The target is a HipA-like kinase domain-containing protein from Pasteurellaceae.

Target sequence: MTIEILAVKDRFNVASGITRPYLCEASNGKTYVVKTKLSLTPKHIIAEYVAACLAKTLGLPIPSFEIVYIPDFIAKSVRPEWRDGISEGVAFAIEYIEYASVVKF

Starting antibody Fv, with heavy chain (HC) and light chain (LC) each numbered sequentially: VH: EVQLQQSGTVLARPGASVKMSCKASGYTFTDSVMHWVKQRPGQGLEWIGTIALRTGASSYNQKFKGKAKLTAVTSASTAYMEVSSLTNEDSAVYYCTRSSYYDVIWLEYWGQGTSVTVSS VL: DVLMTQTPLSLPVSLGDQASISCRSSQSLLGFSGDNFLEWYLQKPGQSPKLLIYKASDRYSGVPDRFSGSGSGTDFTLKISRVEAEDLGVYYCFQDWRGYTFGGGTKLEIK

In silico complex, binder last:
Amino acid sequence: MTIEILAVKDRFNVASGITRPYLCEASNGKTYVVKTKLSLTPKHIIAEYVAACLAKTLGLPIPSFEIVYIPDFIAKSVRPEWRDGISEGVAFAIEYIEYASVVKF
Amino acid sequence: EVQLQQSGTVLARPGASVKMSCKASGYTFTDSVMHWVKQRPGQGLEWIGTIALRTGASSYNQKFKGKAKLTAVTSASTAYMEVSSLTNEDSAVYYCTRSSYYDVIWLEYWGQGTSVTVSS
Amino acid sequence: DVLMTQTPLSLPVSLGDQASISCRSSQSLLGFSGDNFLEWYLQKPGQSPKLLIYKASDRYSGVPDRFSGSGSGTDFTLKISRVEAEDLGVYYCFQDWRGYTFGGGTKLEIK
Repeated sequence: MTIEILAVKDRFNVASGITRPYLCEASNGKTYVVKTKLSLTPKHIIAEYVAACLAKTLGLPIPSFEIVYIPDFIAKSVRPEWRDGISEGVAFAIEYIEYASVVKF
Repeated sequence: EVQLQQSGTVLARPGASVKMSCKASGYTFTDSVMHWVKQRPGQGLEWIGTIALRTGASSYNQKFKGKAKLTAVTSASTAYMEVSSLTNEDSAVYYCTRSSYYDVIWLEYWGQGTSVTVSS
Repeated sequence: DVLMTQTPLSLPVSLGDQASISCRSSQSLLGFSGDNFLEWYLQKPGQSPKLLIYKASDRYSGVPDRFSGSGSGTDFTLKISRVEAEDLGVYYCFQDWRGYTFGGGTKLEIK
């Protein structure tokens, strides 16, 4: 089953060592940090996915990850200043986990 | 000019289903997502779900999963919502709404609403 | 889920008064772009909601400048500098940062 991006909600201002990734909502109801093929070559997307699979197999604590599809109309409907980093196609996605606000001290 | 025309008032019995429509004009139907929102009297507004009109890919508020079903017919520029197993709690006005082209505004354009009344 | 709390529930005013409506979220709505993912809507009787403010402070096209939004993070305010008759109705705040959640509404009505 293909996980499809339904909305681009935000874009990170700075991402160390990479282009600015996107915060997206997907068809499975989850929110993802999405690294697109414009920030990574297709080979790098595959390599990131394979590396994440290996880390998970080795029992490393990593967030959930997926390969997601960005529809053309979604990529085209982002604000103009965000269009340089997104296009139609597959992308590497890391689940964005809600942080509880537990530190009140 | 973007317009969302919704189907008319529905009077229904408990246990039945209702399928309502939202016909879009003034933009390319398949180049957007559509949201559905419920408003019960005195209860405010509640998001039901979102559908990508090109592919039918959809996401639901967990509260409405299994209760509401979102579909679209691209050739008719029409989105549909079916609400099943109706109870008194389903009596509400239901709105379709869509995002702006630039995803800055999630609920920019609203239909006029479809009133559903469930009575025994 | 992100909870949205509006106060007051009802706000009686005289025409020409300033009105102020508060909205608080259970989580920060300040995004990584620096935008706040908070919108304000007005619903007049018998009508669908109409967008007033997006990104916490940006007025939607055609909205008079007597409407202003402010705040960041978890605390937001909608102000109307001089209330007119067409401003009466129910105001909703709305977040789209994590899911989609409306505030409970604030009814602006004549004293």

All structures and binding effects here are predictions from computer-built interfaces, not measurements.

## Trial 1: HC S58T

HC S58, in CDR-H2, grazes target L6 and S27. Suppose someone claims that S58T makes a better binder than the starting design. Do you agree?

The prediction disagrees: it binds worse. No reliable pose emerges, so the cause is unclear and the start remains the working design.

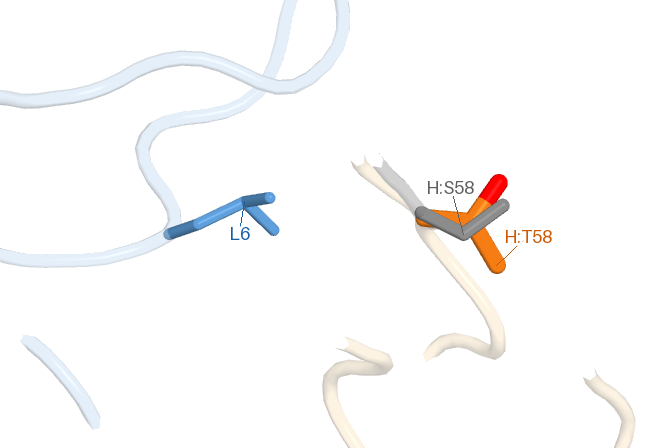
HC S58T near target L6, with the old side chain gray, the new one orange and target residues blue. Dashes in these pictures mark polar contacts in a single prediction; the text goes by what most predictions agree on, which may be fewer bonds.

## Trial 2: LC F32Y

In CDR-L1, LC F32 packs against target D10, F12 and Y96, while its backbone hydrogen-bonds to D10 and N13. Could F32Y give a tighter hold?

No, the predicted hold stays similar. Tyrosine adds a hydrogen bond to target Y96 but loses the N13 bond and the D10 packing, changes that may cancel out. Phenylalanine stays.

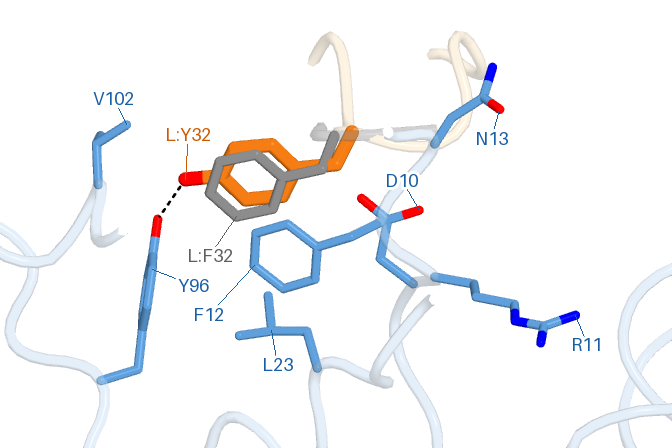
LC F32Y among target D10, F12, N13 and Y96.

## Trial 3: HC D31N

HC D31, in CDR-H1, rests against F73 on a target helix. If we introduce D31N, what happens to binding?

Predicted binding increases, and this becomes the working design. Asparagine makes the same contact, but a neutral amide may be easier than a charged carboxylate to shield from water against an aromatic ring.

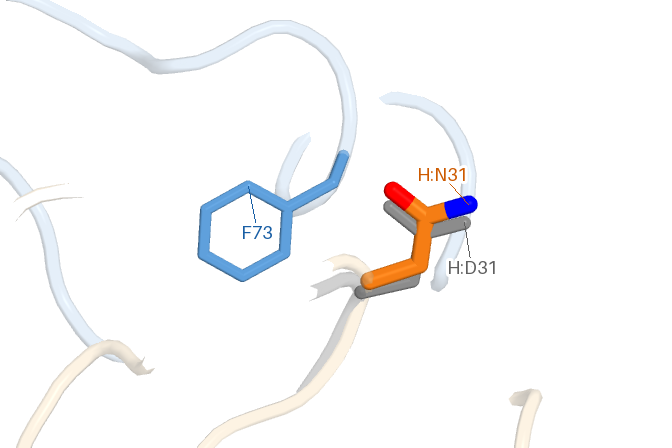
HC D31N beside target F73.

## Trial 4: HC S58T

With HC N31 in place, HC S58 still only brushes target L6 and S27. Would S58T be a step backward here?

Yes, predicted binding worsens greatly. Threonine keeps the faint contacts, but HC N31 leaves target F73, HC D103 loses a hydrogen bond to target S77, and LC F32 loses its bond to target N13. The branched side chain may shift the loop and unsettle the wider fit, so serine stays.

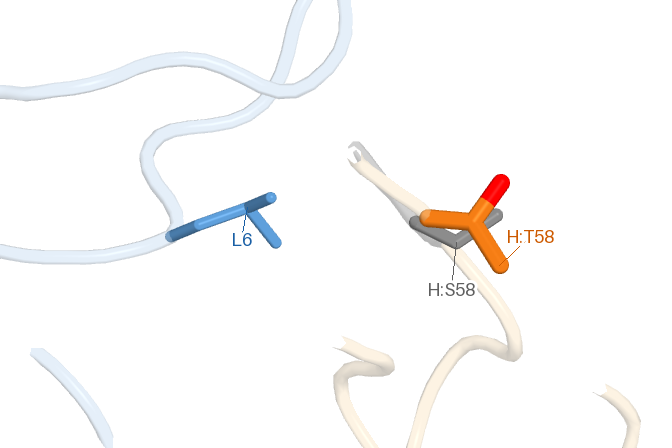
HC S58T next to target L6.

## Trial 5: LC R98F

LC R98, in CDR-L3, forms a salt bridge with target E98, hydrogen-bonds to target T31, and packs against T31 and Y96. Does R98F compromise binding relative to the working design?

Yes, in the model it does. The ring touches all three residues but supplies neither charge nor hydrogen bond, which probably explains the loss. Bonds from HC D103 to target S77 and LC Y100 to target K9 also disappear. Arginine stays.

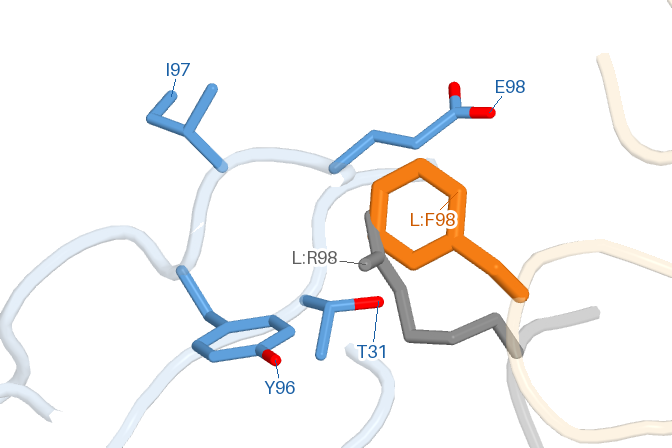
LC R98F with target T31, Y96 and E98.

## Trial 6: LC G31R

LC G31, in CDR-L1, makes only glancing contact with target D10. Which way does binding move with G31R?

Downward: predicted binding deteriorates sharply, and glycine is kept. There is no trustworthy pose to inspect, though the loop may need glycine's flexibility or lack room for arginine.

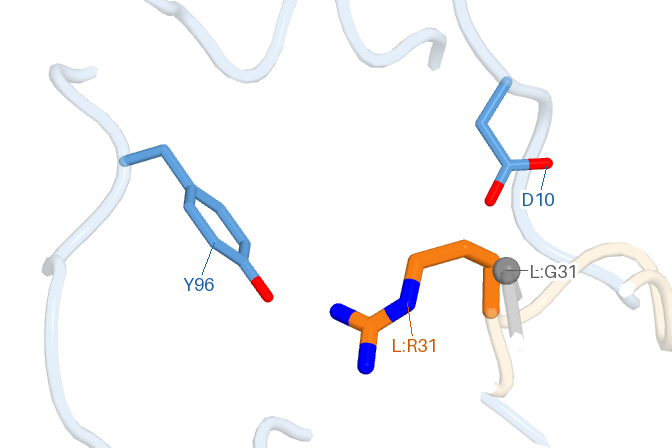
LC G31R near target D10 and Y96.

## Trial 7: HC S32A

HC S32 lies in CDR-H1, just within reach of target F73. The claim is that S32A binds better than the working design. Agree or disagree?

Disagree: it is predicted to bind worse. Alanine grazes F73 too, while HC D103 loses a hydrogen bond to target S77. The local contacts explain little, but the serine hydroxyl may help organize the loops. We keep it.

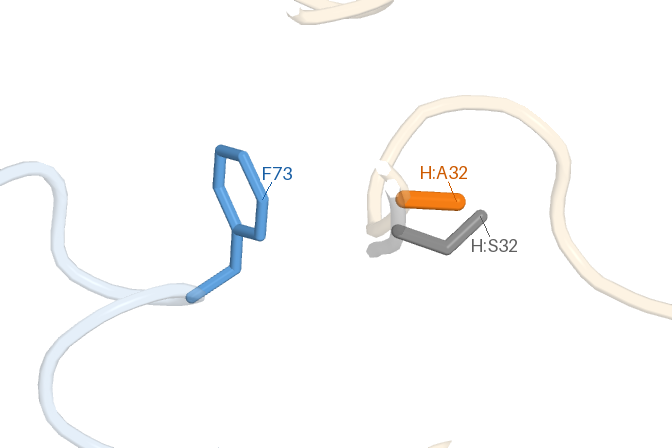
HC S32A beside target F73.

## Trial 8: LC R98T

Return to LC R98, which reaches target T31, Y96 and E98. Could R98T tighten the hold?

No, the modelled hold is far looser. Threonine merely packs against target E98. LC F32 and W97 gain backbone hydrogen bonds to target N13 and K9, respectively, but HC V33 leaves target F73 and HC T55 leaves target E4. Polarity without arginine's length and charge seems insufficient, and the mutation is dropped.

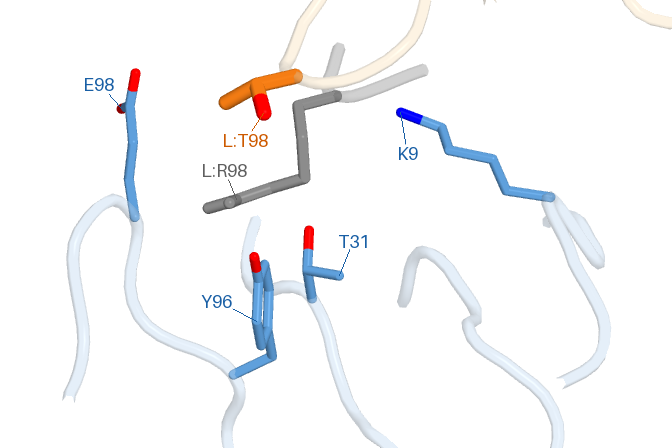
LC R98T with target K9, T31, Y96 and E98.

## Trial 9: LC R98V

LC R98 still holds its salt bridge to target E98 and its contacts with T31 and Y96. What happens to binding with R98V?

Predicted binding decreases steeply, so arginine remains. Valine only skims target K9. HC I105 gains packing on K9, but HC N31 and V33 leave target F73, and HC D103 loses a bond to target S77. All three replacements remove the charge, and the two short ones fare worst, suggesting that reach matters too.

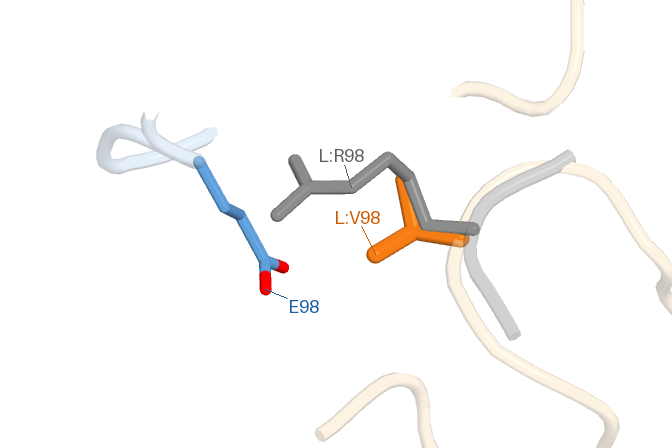
LC R98V near target E98, with the old binder laid onto the new pose.

## Trial 10: HC D103T

HC D103, in CDR-H3, hydrogen-bonds to helical target S77 through both backbone and side chain. Would D103T be a step backward?

No, it is a predicted step forward and joins the working design. Threonine hydrogen-bonds to the backbone of S77, and neighbouring HC V104 now packs against target R79. A small neutral side chain may settle against this helix more easily than a charged one.

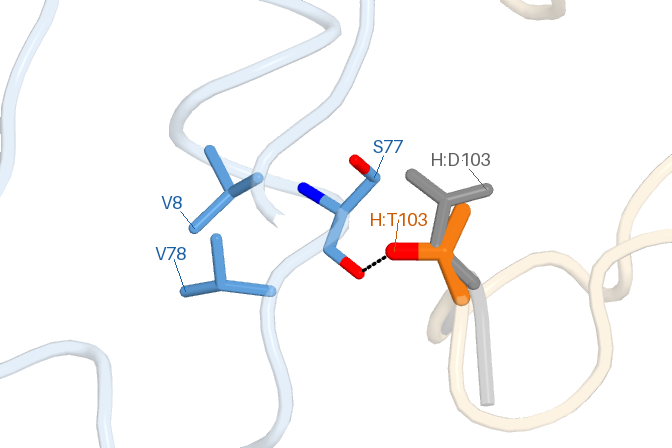
HC D103T with target V8, S77 and V78.

## Trial 11: HC Y102G

Next door, HC Y102 lies against target R83. Does Y102G compromise binding?

Yes, the prediction says it does, and tyrosine stays. Glycine only brushes target S77. Also lost are the HC T103 bond to S77, HC W106 packing on target K9, and the LC G99 bond to target E25. Removing the ring probably costs both a surface for arginine to lie on and some loop rigidity.

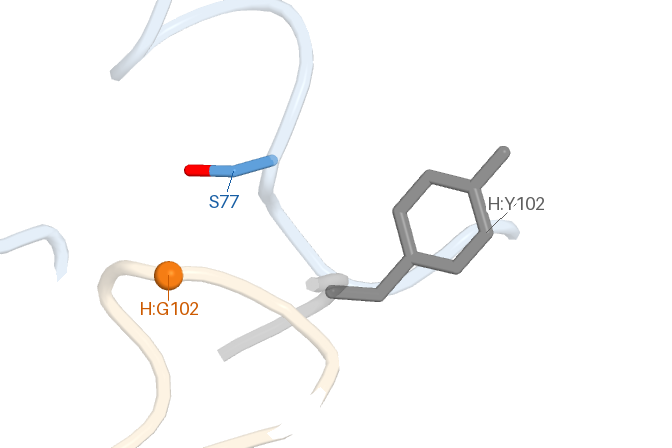
HC Y102G near target S77, with the old binder laid onto the new pose.

## Trial 12: HC W106E

HC W106, also in CDR-H3, covers A7 and K9 on a target strand. In which direction does W106E move binding?

Downward, by prediction. Glutamate forms a salt bridge with K9 but gives up the packing, while HC R54 leaves target F73 and LC S33 loses a backbone bond to target R11. One ion pair apparently cannot replace the broad indole surface, so tryptophan is retained.

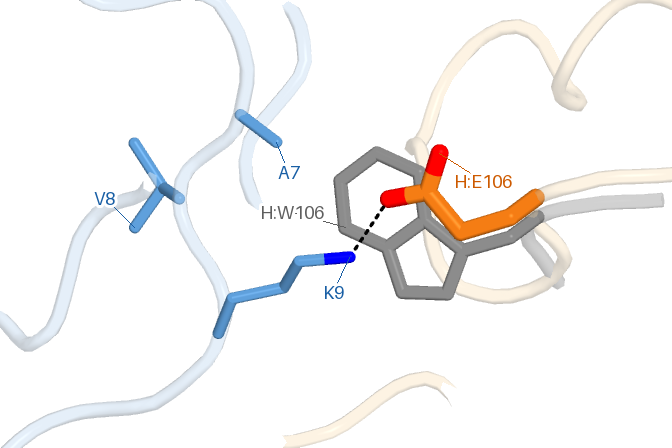
HC W106E against target A7, V8 and K9.

## Trial 13: LC F37I

LC F37, in CDR-L1, packs against target D10. Do you accept the claim that F37I makes a better binder?

The model does not: it binds worse, and phenylalanine stays. Isoleucine finds no lasting target contact. HC S59 and LC Y100 gain bonds to target E25, but HC contacts with target F73, S77 and R79 are lost. The ring's reach and flat shape seem to matter beyond hydrophobicity alone.

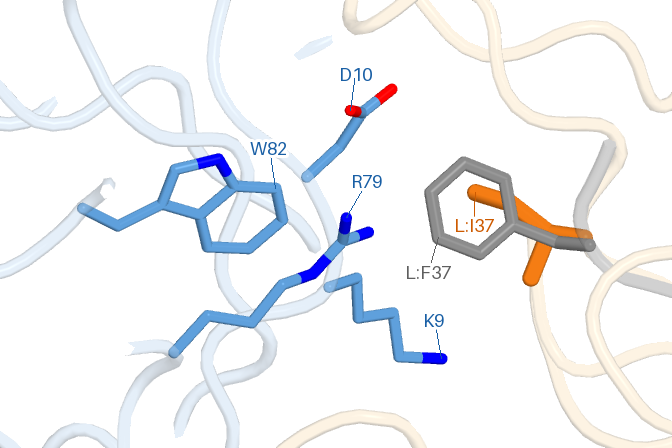
LC F37I with target K9, D10, R79 and W82.

## Trial 14: HC T30D

HC T30, in CDR-H1, is only in slight contact with target F73. Could T30D strengthen the hold?

Yes, the predicted hold is tighter, and this becomes the working design. Aspartate still just grazes F73, and HC T103 loses its side-chain bond to the backbone of target S77. The contacts do not explain the gain.

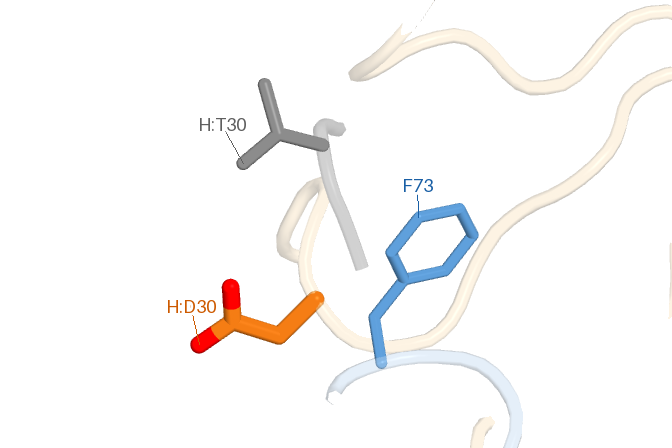
HC T30D near target F73, with the old binder laid onto the new pose.

## Trial 15: HC T103D

HC T103 now meets target S77 through a backbone-to-backbone hydrogen bond. What happens if T103D restores the original aspartate?

Predicted binding decreases. Aspartate packs against target W82 and loses the S77 bond. Threonine is kept, having come out ahead both with and without HC D30, which supports a preference for a neutral side chain here.

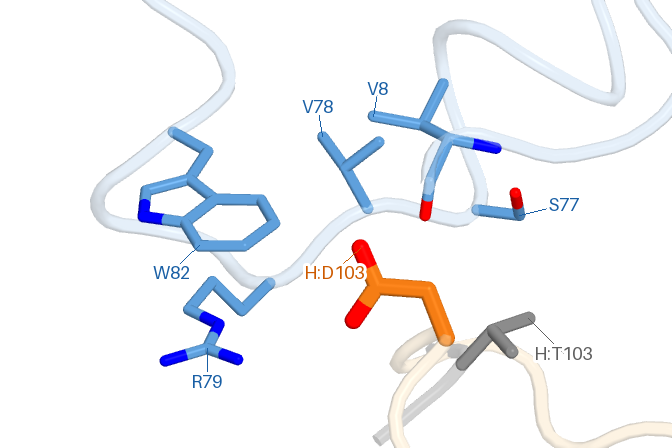
HC T103D among target S77, V78, R79 and W82.

## What this target asks of a binder

The best design carries HC T30D+D31N+D103T. It is predicted to bind far better than the start, with moderate confidence in its interface.

Final sequence: VH: EVQLQQSGTVLARPGASVKMSCKASGYTFDNSVMHWVKQRPGQGLEWIGTIALRTGASSYNQKFKGKAKLTAVTSASTAYMEVSSLTNEDSAVYYCTRSSYYTVIWLEYWGQGTSVTVSS VL: DVLMTQTPLSLPVSLGDQASISCRSSQSLLGFSGDNFLEWYLQKPGQSPKLLIYKASDRYSGVPDRFSGSGSGTDFTLKISRVEAEDLGVYYCFQDWRGYTFGGGTKLEIK

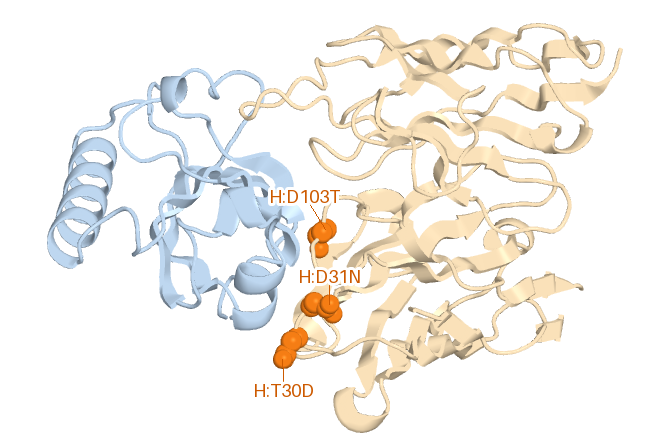
The final complex, with the target pale blue, the binder pale orange and the changed side chains as orange spheres.

The predictions favor aromatic side chains at HC W106 over target A7 and K9, LC F37 against target D10, and HC Y102 against target R83. At LC 32, beside target F12 and Y96, phenylalanine and tyrosine do about equally well. LC 98 favors arginine's length and polar tip near target Y96 and E98, although its salt bridge is absent from the final model.

Along the target helix bearing F73 and S77, the predictions favor neutral polar residues at HC N31 and T103, with aspartate preferred at the more peripheral HC 30. Untested contacts also support the modelled interface, including HC T55 with target E4, LC D35 with target R79, and LC Y100 with target K9.

The predictions argue against trading these aromatic rings for smaller side chains, even to gain a salt bridge. They also favor leaving HC S32, HC S58 and LC G31 alone: each hardly touches the target, yet every replacement tried lowers predicted binding.